A tryptophan close to the end of the target chain sits at the heart of this site, offering a broad aromatic face to anything that docks there. The target is a CRISPR-associated ring nuclease from Gammaproteobacteria, possibly one domain of it, and the binder is a nanobody. Everything that follows is computed: a model supplies the structures and judges the interfaces, and nothing has been measured at the bench.

Target sequence: MLLATTGANPQVLTETLYAIHQSGKAFPEEIFVITTLSNKKKLMEGLFEQGHLQALKDEYNLTDFTFDESHIWLIED

Starting nanobody: QVQLQESGGGLVQAGGSLRLSCAASERISSFLLMGWFRQAPGREREFLAQILISGGPTYYAESVKDRTTISRDNAKNTVYLEMNNLNADDTGIYFCAAIPQEYSDTILEYEYWGQGTQVTVSS

Co-folded model of the target and the binder:
């Protein structure tokens, strides 16, 4: 399980996943991001609508983890 | 110094239920996440459940989600674990853990841990 706080920048998550993949360590099966509503909207846009998460998955054959909108948990800013 | 103290463990018959409490030395609203783990003798520590303290979303390990509930009571400064339909594989030491509030981009790890409470399931 990977737990992270992020701002609005989807590259923080994709770079973290890339680094884990390159390390050869066990890849997380579940990913949770804890963030604010405004940051969630920007993350959803970058990761899903613009396809940055799928691009990462396709480039490195990352197929066995769960991350969707239900794994983005909201805190107050 | 943050202190977490589990209670409610002991001997339980197979098919019974456990109801554990975790009291914190400071307000639980000062934490981002709280969770429950367990460890059987000779095995690695196993994640069971976690809760976002401010918002209330919960997540459960797949193996126990059908029979497990995590909850919180901010007024009592306590997080709870309820697990039903116990069997011998549920025997172990149950730990409460917490992640403090953080606001920077970072990887989160459970930083504060209780001493654990023993749960023993007999047939």
């Amino acid at each position: 399980m990977l737990l992270a706080t992020t701002g609005a920048n989807p590259q923080v998550l994709t770079e973290t996943l890339y680094a884990i993949h390159q390390s050869g360590k066990a890849f997380p099966e579940e990913i949770f991001v804890i963030t604010t509503l405004s940051n969630k909207k920007k993350l959803m846009e970058g990761l899903f609508e613009q396809g940055h998460l799928q691009a990462l998955k396709d480039e490195y054959n990352l197929t066995d983890f769960t991350f969707d909108e239900s794994h983005i948990w909201l805190i107050e800013d | 110094q943050v202190q977490l103290q589990e209670s409610g463990g002991g001997l339980v018959q197979a098919g019974g239920s456990l109801r554990l409490s975790c009291a914190a030395s400071e307000r639980i609203s000062s934490f981002l996440l709280m969770g429950w783990f367990r460890q059987a003798p000779g095995r690695e520590r196993e994640f069971l459940a976690q809760i976002l303290i401010s918002g209330g979303p919960t997540y459960y390990a797949e193996s126990v989600k059908d029979r497990t509930t995590i909850s919180r009571d901010n007024a009592k400064n306590t997080v709870y674990l309820e697990m039903n339909n116990l069997n011998a594989d549920d025997t172990g030491i149950y730990f409460c853990a917490a992640i403090p509030q953080e606001y920077s981009d970072t990887i989160l790890e459970y930083e504060y841990w209780g001493q654990g409470t023993q749960v023993t399931v007999s047939s």

Both chains are numbered sequentially, so nanobody positions may differ from antibody schemes. The tryptophan is the target's Trp73. Around it lie strand residues Met1 to Thr6, Phe32, Ile34, Leu74 and Ile75, with Val12 and Thr16 on a nearby helix. Most of this surface is apolar. In the starting model, nanobody Leu33, Gln50, Leu52, Pro57 and Tyr59 all contact Trp73, while the CDR3 loop runs its backbone along the target's first strand and places Leu108 against Leu3, Ala4 and Thr5. The starting nanobody is the first template.

The first round makes two conservative swaps in CDR3, p.Thr106Ser and p.Ile107Leu. Together they are predicted to be harmless, and the template stays. Ser106 keeps the backbone pairing with target Thr5, and Leu107 rests on Leu2 and Thr16 just as Ile107 did. Leucine and isoleucine are equally greasy and similar in size, which probably explains the tolerance.

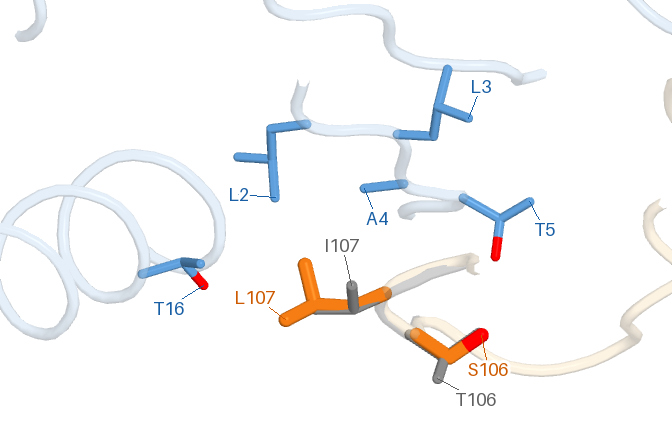
Nanobody p.Ile107Leu and p.Thr106Ser near target Leu2, Leu3 and Thr16, with old side chains gray, new ones orange and target residues blue. The close-ups each come from a single predicted structure, whose polar contacts are dashed; the text follows the consensus of the predictions, so the two can differ.

Next come p.Leu33Lys in CDR1 and p.Leu52Gly in CDR2. The modelled interface deteriorates, so neither swap is kept. In the template, Leu33 touches target Leu3 and Trp73, while Leu52 covers Ile34, Trp73 and Ile75. With both replaced, the model no longer finds a dependable pose. A likely reason is that lysine brings charge to an oily surface and glycine has no side chain to cover it, though the pair can't be split.

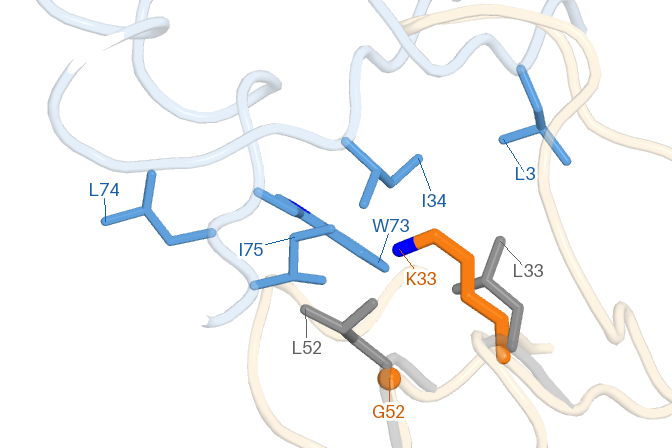
The variant with p.Leu52Gly and p.Leu33Lys laid onto the earlier design's pose, near target Leu3, Ile34 and Trp73.

The third round pairs p.Gln50Leu in CDR2 with p.Leu108Lys in CDR3, and is predicted to be harmful; the template is unchanged. Leu50 keeps Trp73 and adds Met1. Lys108 holds its backbone pairing with target Leu3 and still touches Leu3 and Thr5, but loses Ala4. A charged side chain suits this apolar strand poorly, which may outweigh whatever Leu50 offers.

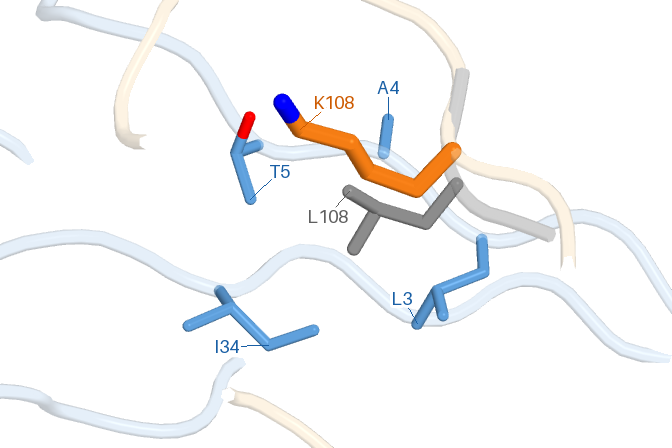
Nanobody p.Leu108Lys beside target Leu3, Ala4, Thr5 and Ile34.

Then p.Pro57Asn, in CDR2, is tried with p.Asp105Ser, in CDR3. The modelled interface improves, and both swaps enter the template. Asn57 stays against Trp73, as Pro57 was. Asp105 had touched target Thr6 and used its side chain to hydrogen-bond the backbone of Gly7; Ser105 gives up that bond and only grazes Thr6. The contacts therefore don't explain the gain, and the two swaps can't be credited separately.

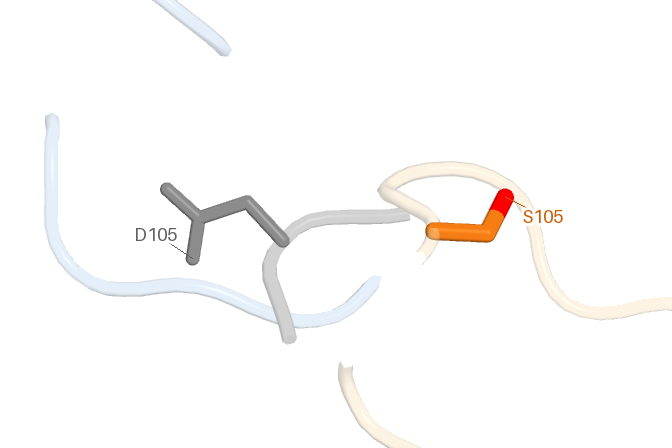
Nanobody p.Asp105Ser, with the old binder laid onto the new pose and no target residue close enough to be drawn.

From this new template, the next round swaps in two larger side chains: p.Ser54Trp in CDR2 and p.Thr106Leu in CDR3. It is predicted to be harmful, and the template holds. Ser54 had only brushed target Ile75, whereas Trp54 leans on Glu76. Leu106 reaches the helix at Val12 and Thr16, and its backbone pairing moves from Thr6 to Thr5. Meanwhile Leu52 loses Ile75. The added bulk may disturb a neighbouring contact that matters more than the new ones.

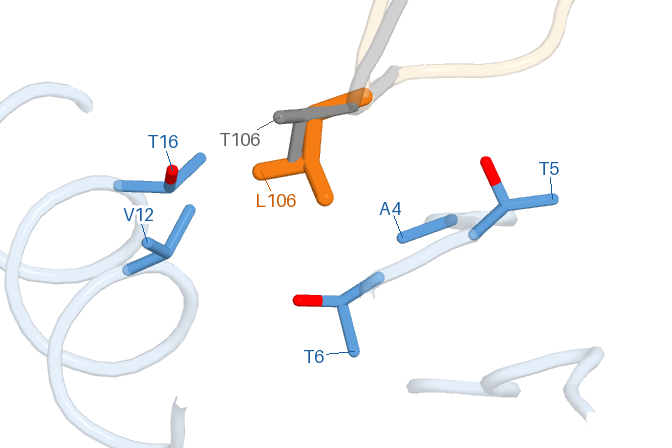
Nanobody p.Thr106Leu with target Thr5, Thr6, Val12 and Thr16.

Two modest swaps follow, p.Asn57Thr and p.Ile107Val. The modelled interface deteriorates, leaving the template as it was. Thr57 still meets Trp73, so the visible change is in CDR3: Ile107 had rested firmly on target Leu3 and Thr16, but Val107 makes only light contact with them and with Ala4 and Thr5. Valine is a little smaller than isoleucine, which plausibly leaves this spot underfilled.

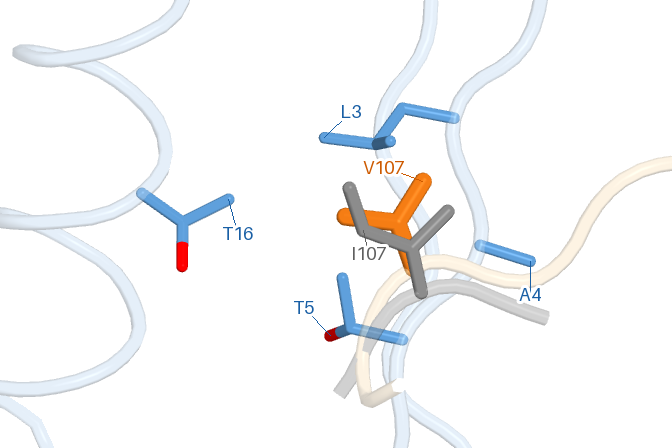
Nanobody p.Ile107Val near target Leu3, Ala4, Thr5 and Thr16.

Attention moves to two CDR3 tyrosines, with p.Tyr103Asn and p.Tyr110Trp. Here the modelled interface improves, and both swaps are carried forward. Tyr103 had lightly touched target Thr6 and Ile75, and Asn103 makes no lasting contact. Position 110 has none in either model. Nothing in the listed contacts accounts for the gain, so it belongs to the pair and remains unexplained.

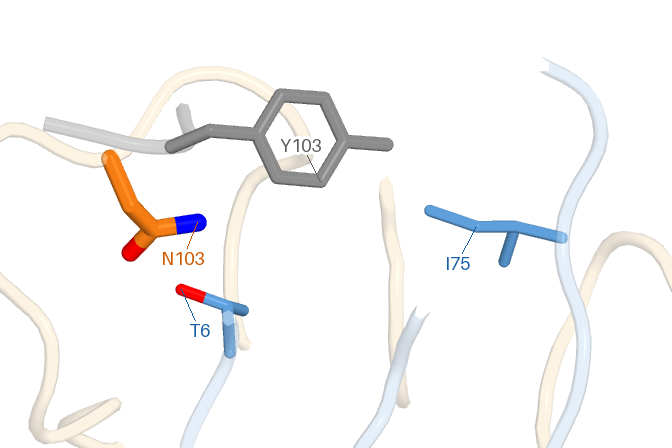
Nanobody p.Tyr103Asn near target Thr6 and Ile75.

The following round joins p.Asn57Ile to p.Leu108Tyr, and the modelled interface deteriorates sharply. Neither is kept. Asn57 had been against Trp73, and Leu108 had paired its backbone with target Ala4 while covering Ala4, Thr5, Thr6 and Ile34. The variant yields no pose worth trusting. Tyrosine is larger than leucine and carries a polar hydroxyl, so it may not fit where Leu108 sits, but Ile57 could also contribute.

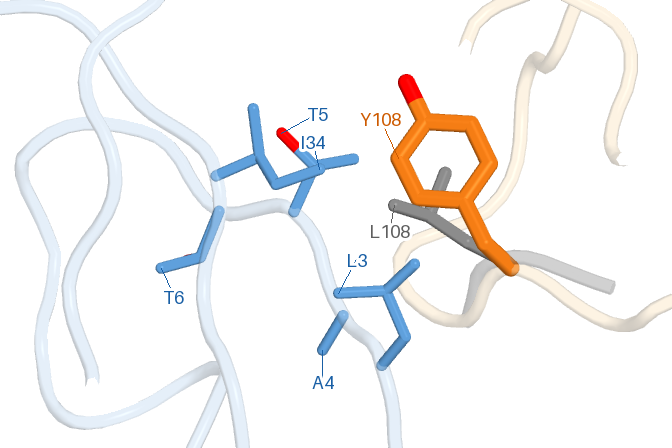
Nanobody p.Leu108Tyr near target Ala4, Thr5, Thr6 and Ile34.

With p.Asn57Ile again, now beside p.Thr106Gln, the outcome is predicted to be harmful, though less severely, and the template stays. Ile57 remains on Trp73. Gln106 keeps the backbone pairing with target Thr6, and its side chain gains hydrogen bonds to the backbone of Thr6, Ala8 and Asn9, along with contacts to Gly7 and Val12. This round looks richer on paper and still loses. Burying a longer polar side chain may carry a cost that the contacts don't show.

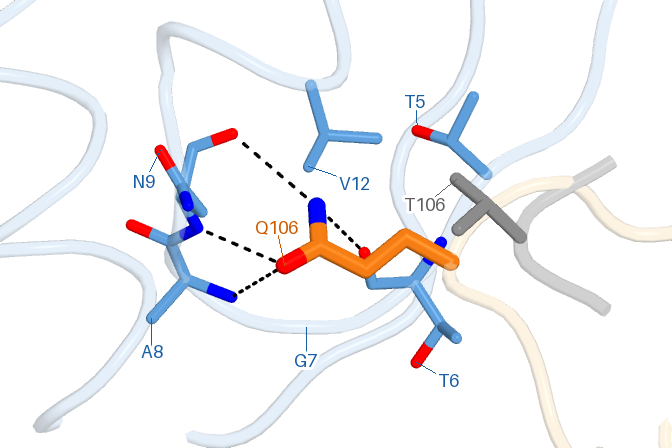
Nanobody p.Thr106Gln among target Thr6, Gly7, Ala8, Asn9 and Val12.

Then come p.Leu52Met and p.Ile107Val, a pairing predicted to be strongly harmful, so the template survives intact. Met52 keeps Trp73 and Ile75 and adds Ile34 and Leu74. Val107 gives up target Leu3 and Thr16 for Leu2. Elsewhere, nanobody Tyr59 picks up Met1 and Trp110 picks up Leu3. Valine's smaller size may again play a part, but the contacts don't explain so large a drop.

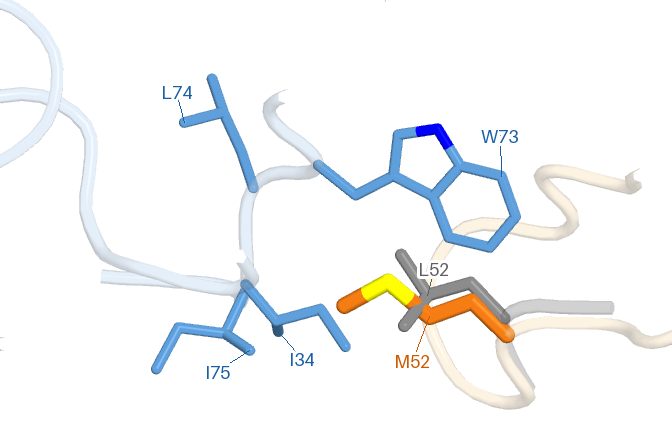
Nanobody p.Leu52Met near target Ile34, Trp73, Leu74 and Ile75.

In CDR3, p.Glu102Asp is combined with p.Thr106Pro. The pair is predicted to be harmless, and the template doesn't change. Neither acidic residue at 102 has a lasting target contact, and the swap preserves the charge. Pro106 trades Thr5 for Val12, with its backbone pairing now to Thr5 instead of Thr6. Tyr59 and Trp110 also gain Met1 and Leu3. Small, apolar proline seems compatible with this stretch.

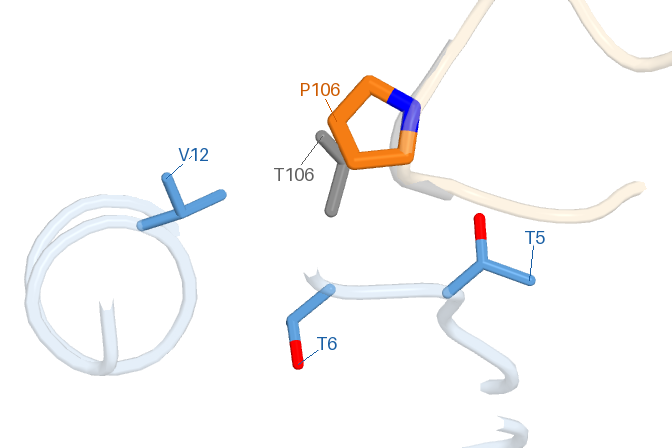
Nanobody p.Thr106Pro beside target Thr5, Thr6 and Val12.

Another round takes p.Leu52Val together with p.Thr106His, and the modelled interface deteriorates badly; both are dropped. The template's Leu52 lies on Trp73 and Ile75, and its Thr106 touches Thr5 while pairing with the backbone of Thr6. In the variant no convincing pose emerges. Valine is smaller than leucine and histidine is bulkier than threonine, so either could upset the fit.

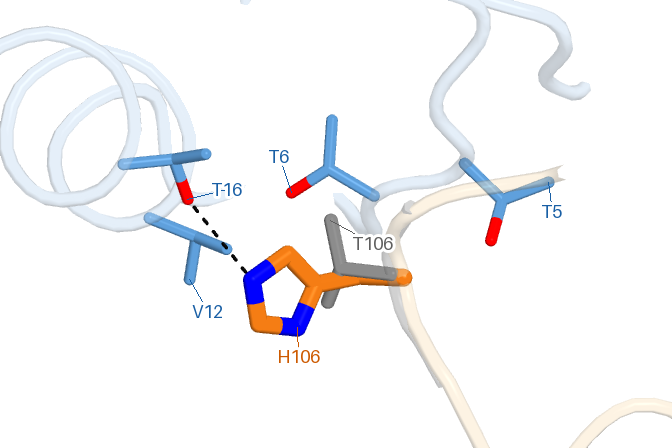
Nanobody p.Thr106His near target Thr5, Thr6, Val12 and Thr16.

Now CDR2 exchanges bulk between near neighbours, with p.Asn57Tyr and p.Tyr59Ala. The modelled interface improves, and the pair becomes part of the template. Tyr57 covers both Trp73 and Leu74, where Asn57 met only Trp73. Ala59 keeps Phe32 and Trp73 but loses Leu2 and Glu30, including the hydrogen bond to Glu30. Trp110 gains Leu3. An aromatic ring at 57 probably suits this apolar patch, although the contribution of Ala59 can't be separated.

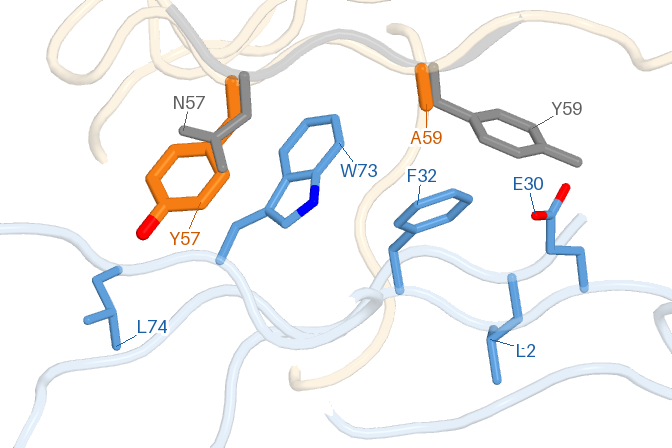
Nanobody p.Tyr59Ala and p.Asn57Tyr around target Leu2, Glu30, Phe32, Trp73 and Leu74.

Against that template, p.Leu32Ile in CDR1 and p.Tyr57Met in CDR2 are predicted to be harmful, and are set aside. Leu32 had sat on target Ile34, which Ile32 barely reaches. Met57 keeps Trp73 but loses Leu74, and Trp110 lets go of Leu3. Methionine lacks the aromatic ring of tyrosine, a plausible part of the loss.

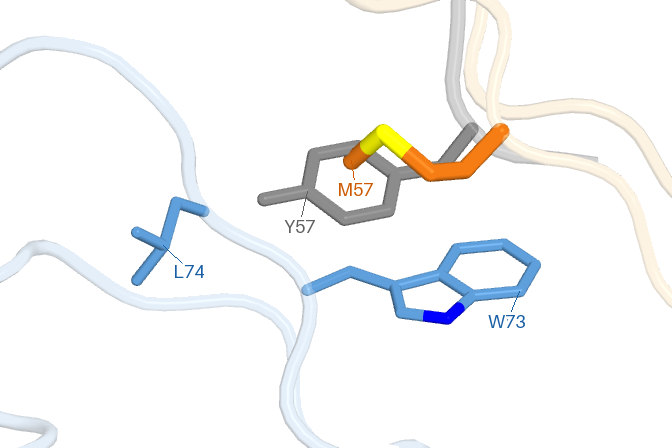
Nanobody p.Tyr57Met near target Trp73 and Leu74.

The next swaps, p.Leu52Ile and p.Ser54Thr, both lie in CDR2. The modelled interface deteriorates severely, so the template remains. Leu52 had covered Ile34, Trp73 and Ile75, while Ser54 merely grazed Ile75; the variant has no reliable pose. Isoleucine is as apolar as leucine, which suggests that shape matters here as well as greasiness. Thr54 may share the blame.

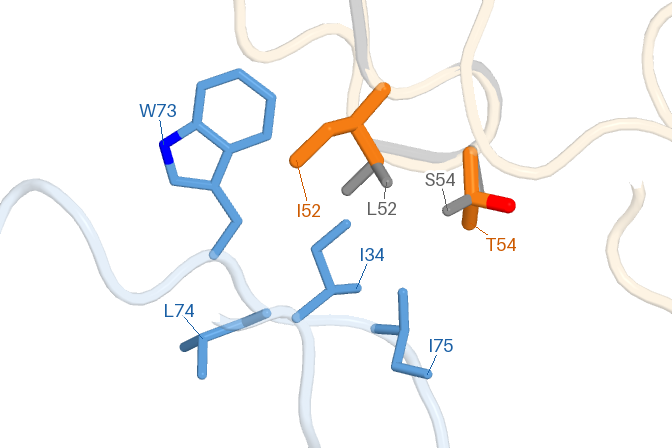
The variant with p.Leu52Ile and p.Ser54Thr laid onto the earlier design's pose, near target Ile34, Trp73 and Ile75.

Position 52 changes again in p.Leu52Val, joined by p.Ile99Phe at the start of CDR3. This too is predicted to be strongly harmful, and neither swap is retained. Ile99 only skims target Leu3, whereas Leu52 spans Ile34, Trp73 and Ile75. The model can't place the variant with confidence. Valine's smaller side chain may cover less of that surface, and phenylalanine's extra bulk may add strain.

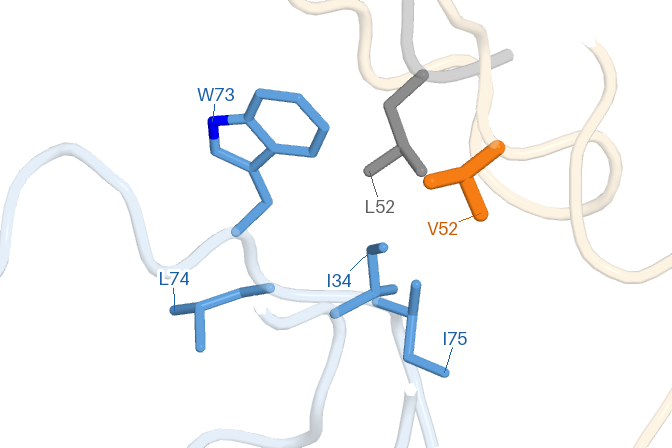
Nanobody p.Leu52Val near target Ile34, Trp73, Leu74 and Ile75.

A round with p.Ala59Met and p.Ile99Val comes next. The modelled interface deteriorates greatly, and the template is kept. Met59 holds Phe32 and Trp73 and even adds Met1, while Val99 loses the faint touch on Leu3. Those contacts don't account for the size of the fall.

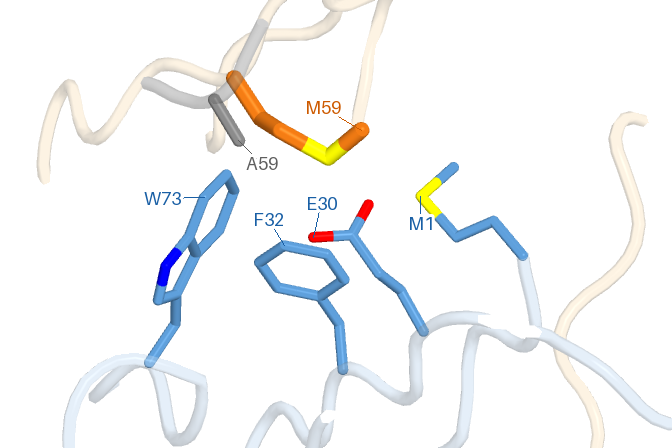
Nanobody p.Ala59Met near target Met1, Glu30, Phe32 and Trp73.

Position 59 is varied once more with p.Ala59Thr, alongside p.Leu33Phe in CDR1. The result is predicted to be strongly harmful, and the template stands. Leu33 had rested on Trp73, and Ala59 on Phe32 and Trp73; the variant gives no trustworthy pose. Both new side chains are larger than the old, so crowding is a reasonable suspicion.

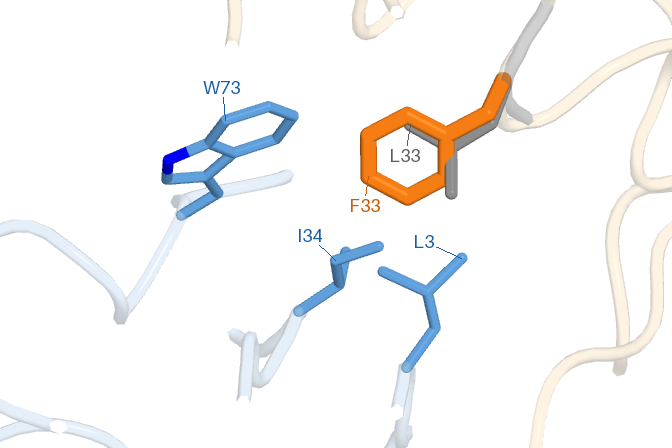
The variant with p.Leu33Phe laid onto the earlier design's pose, near target Leu3, Ile34 and Trp73.

With p.Thr58Ser in CDR2 and p.Leu108Asn in CDR3, the modelled interface deteriorates, and neither is adopted. Position 58 grazes Trp73 before and after. Asn108 only brushes Leu2 and Leu3, having lost the backbone pairing with Leu3 and the cover over Ala4 and Thr5. The whole pose shifts: Phe47 leaves Met1, Thr106 loses its pairing with Thr5, and Ile107 trades Leu2 for Leu3 and Ile20. Polar asparagine is probably a poor stand-in for leucine on this strand.

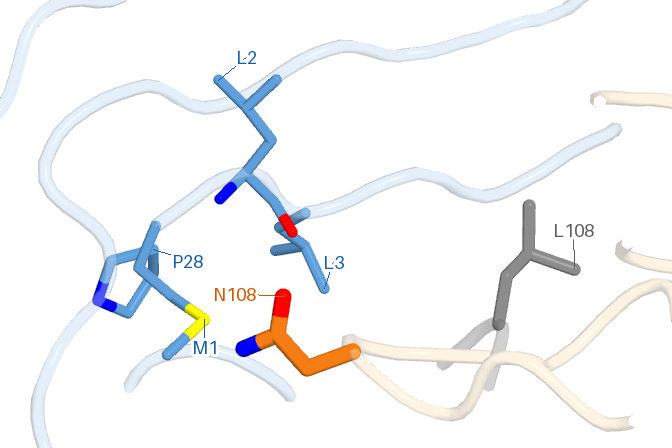
Nanobody p.Leu108Asn, with the old binder laid onto the new pose, near target Met1, Leu2, Leu3 and Pro28.

The best design overall is therefore the template formed when Tyr57 and Ala59 came in. It also carries Asn103, Ser105 and Trp110, and it is predicted to be far better than the starting nanobody, with moderate confidence in its modelled interface.

Final nanobody: QVQLQESGGGLVQAGGSLRLSCAASERISSFLLMGWFRQAPGREREFLAQILISGGYTAYAESVKDRTTISRDNAKNTVYLEMNNLNADDTGIYFCAAIPQENSSTILEWEYWGQGTQVTVSS

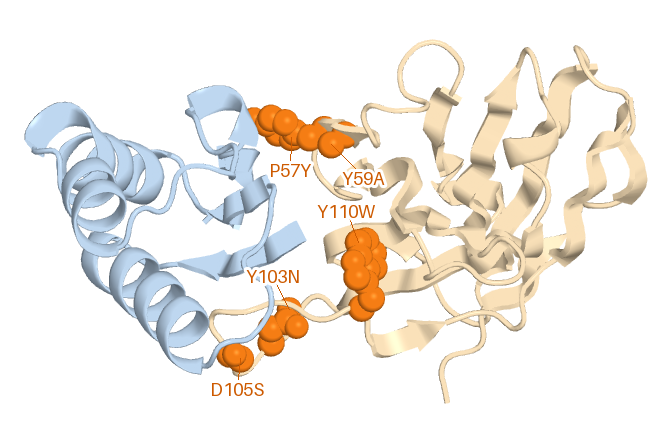
The whole final complex, with the target pale blue, the nanobody pale orange, and the side chains that differ from the start shown as orange spheres.

What the predictions favor is an apolar binder surface, closely shaped to Trp73 and the neighbouring strands. Leu52 is the clearest anchor: glycine, methionine, valine and isoleucine all lose there, though always alongside another swap. Leu108 is similar, with lysine, tyrosine and asparagine all failing in company, so a medium-sized apolar side chain looks best. Leu32 and Leu33 also appear worth keeping, on thinner evidence.

At 57, tyrosine is the preferred choice, able to cover Trp73 and Leu74, and at 59 small alanine accompanies it; methionine and threonine at 59 fall in losing pairs. Position 107 seems to want the size of isoleucine or leucine rather than valine. Position 106 accepts serine or proline, while leucine, glutamine and histidine there all belong to losing pairs.

The predictions advise against placing charge on the apolar strands, or bulk where the fit is already close. They also warn against counting contacts as proof: the hydrogen bonds from Asp105 and Tyr59 disappear in rounds that improve, while Gln106 gains several in one that doesn't. Asn103, Ser105 and Trp110 arrived in favorable pairs, but their separate contributions remain open.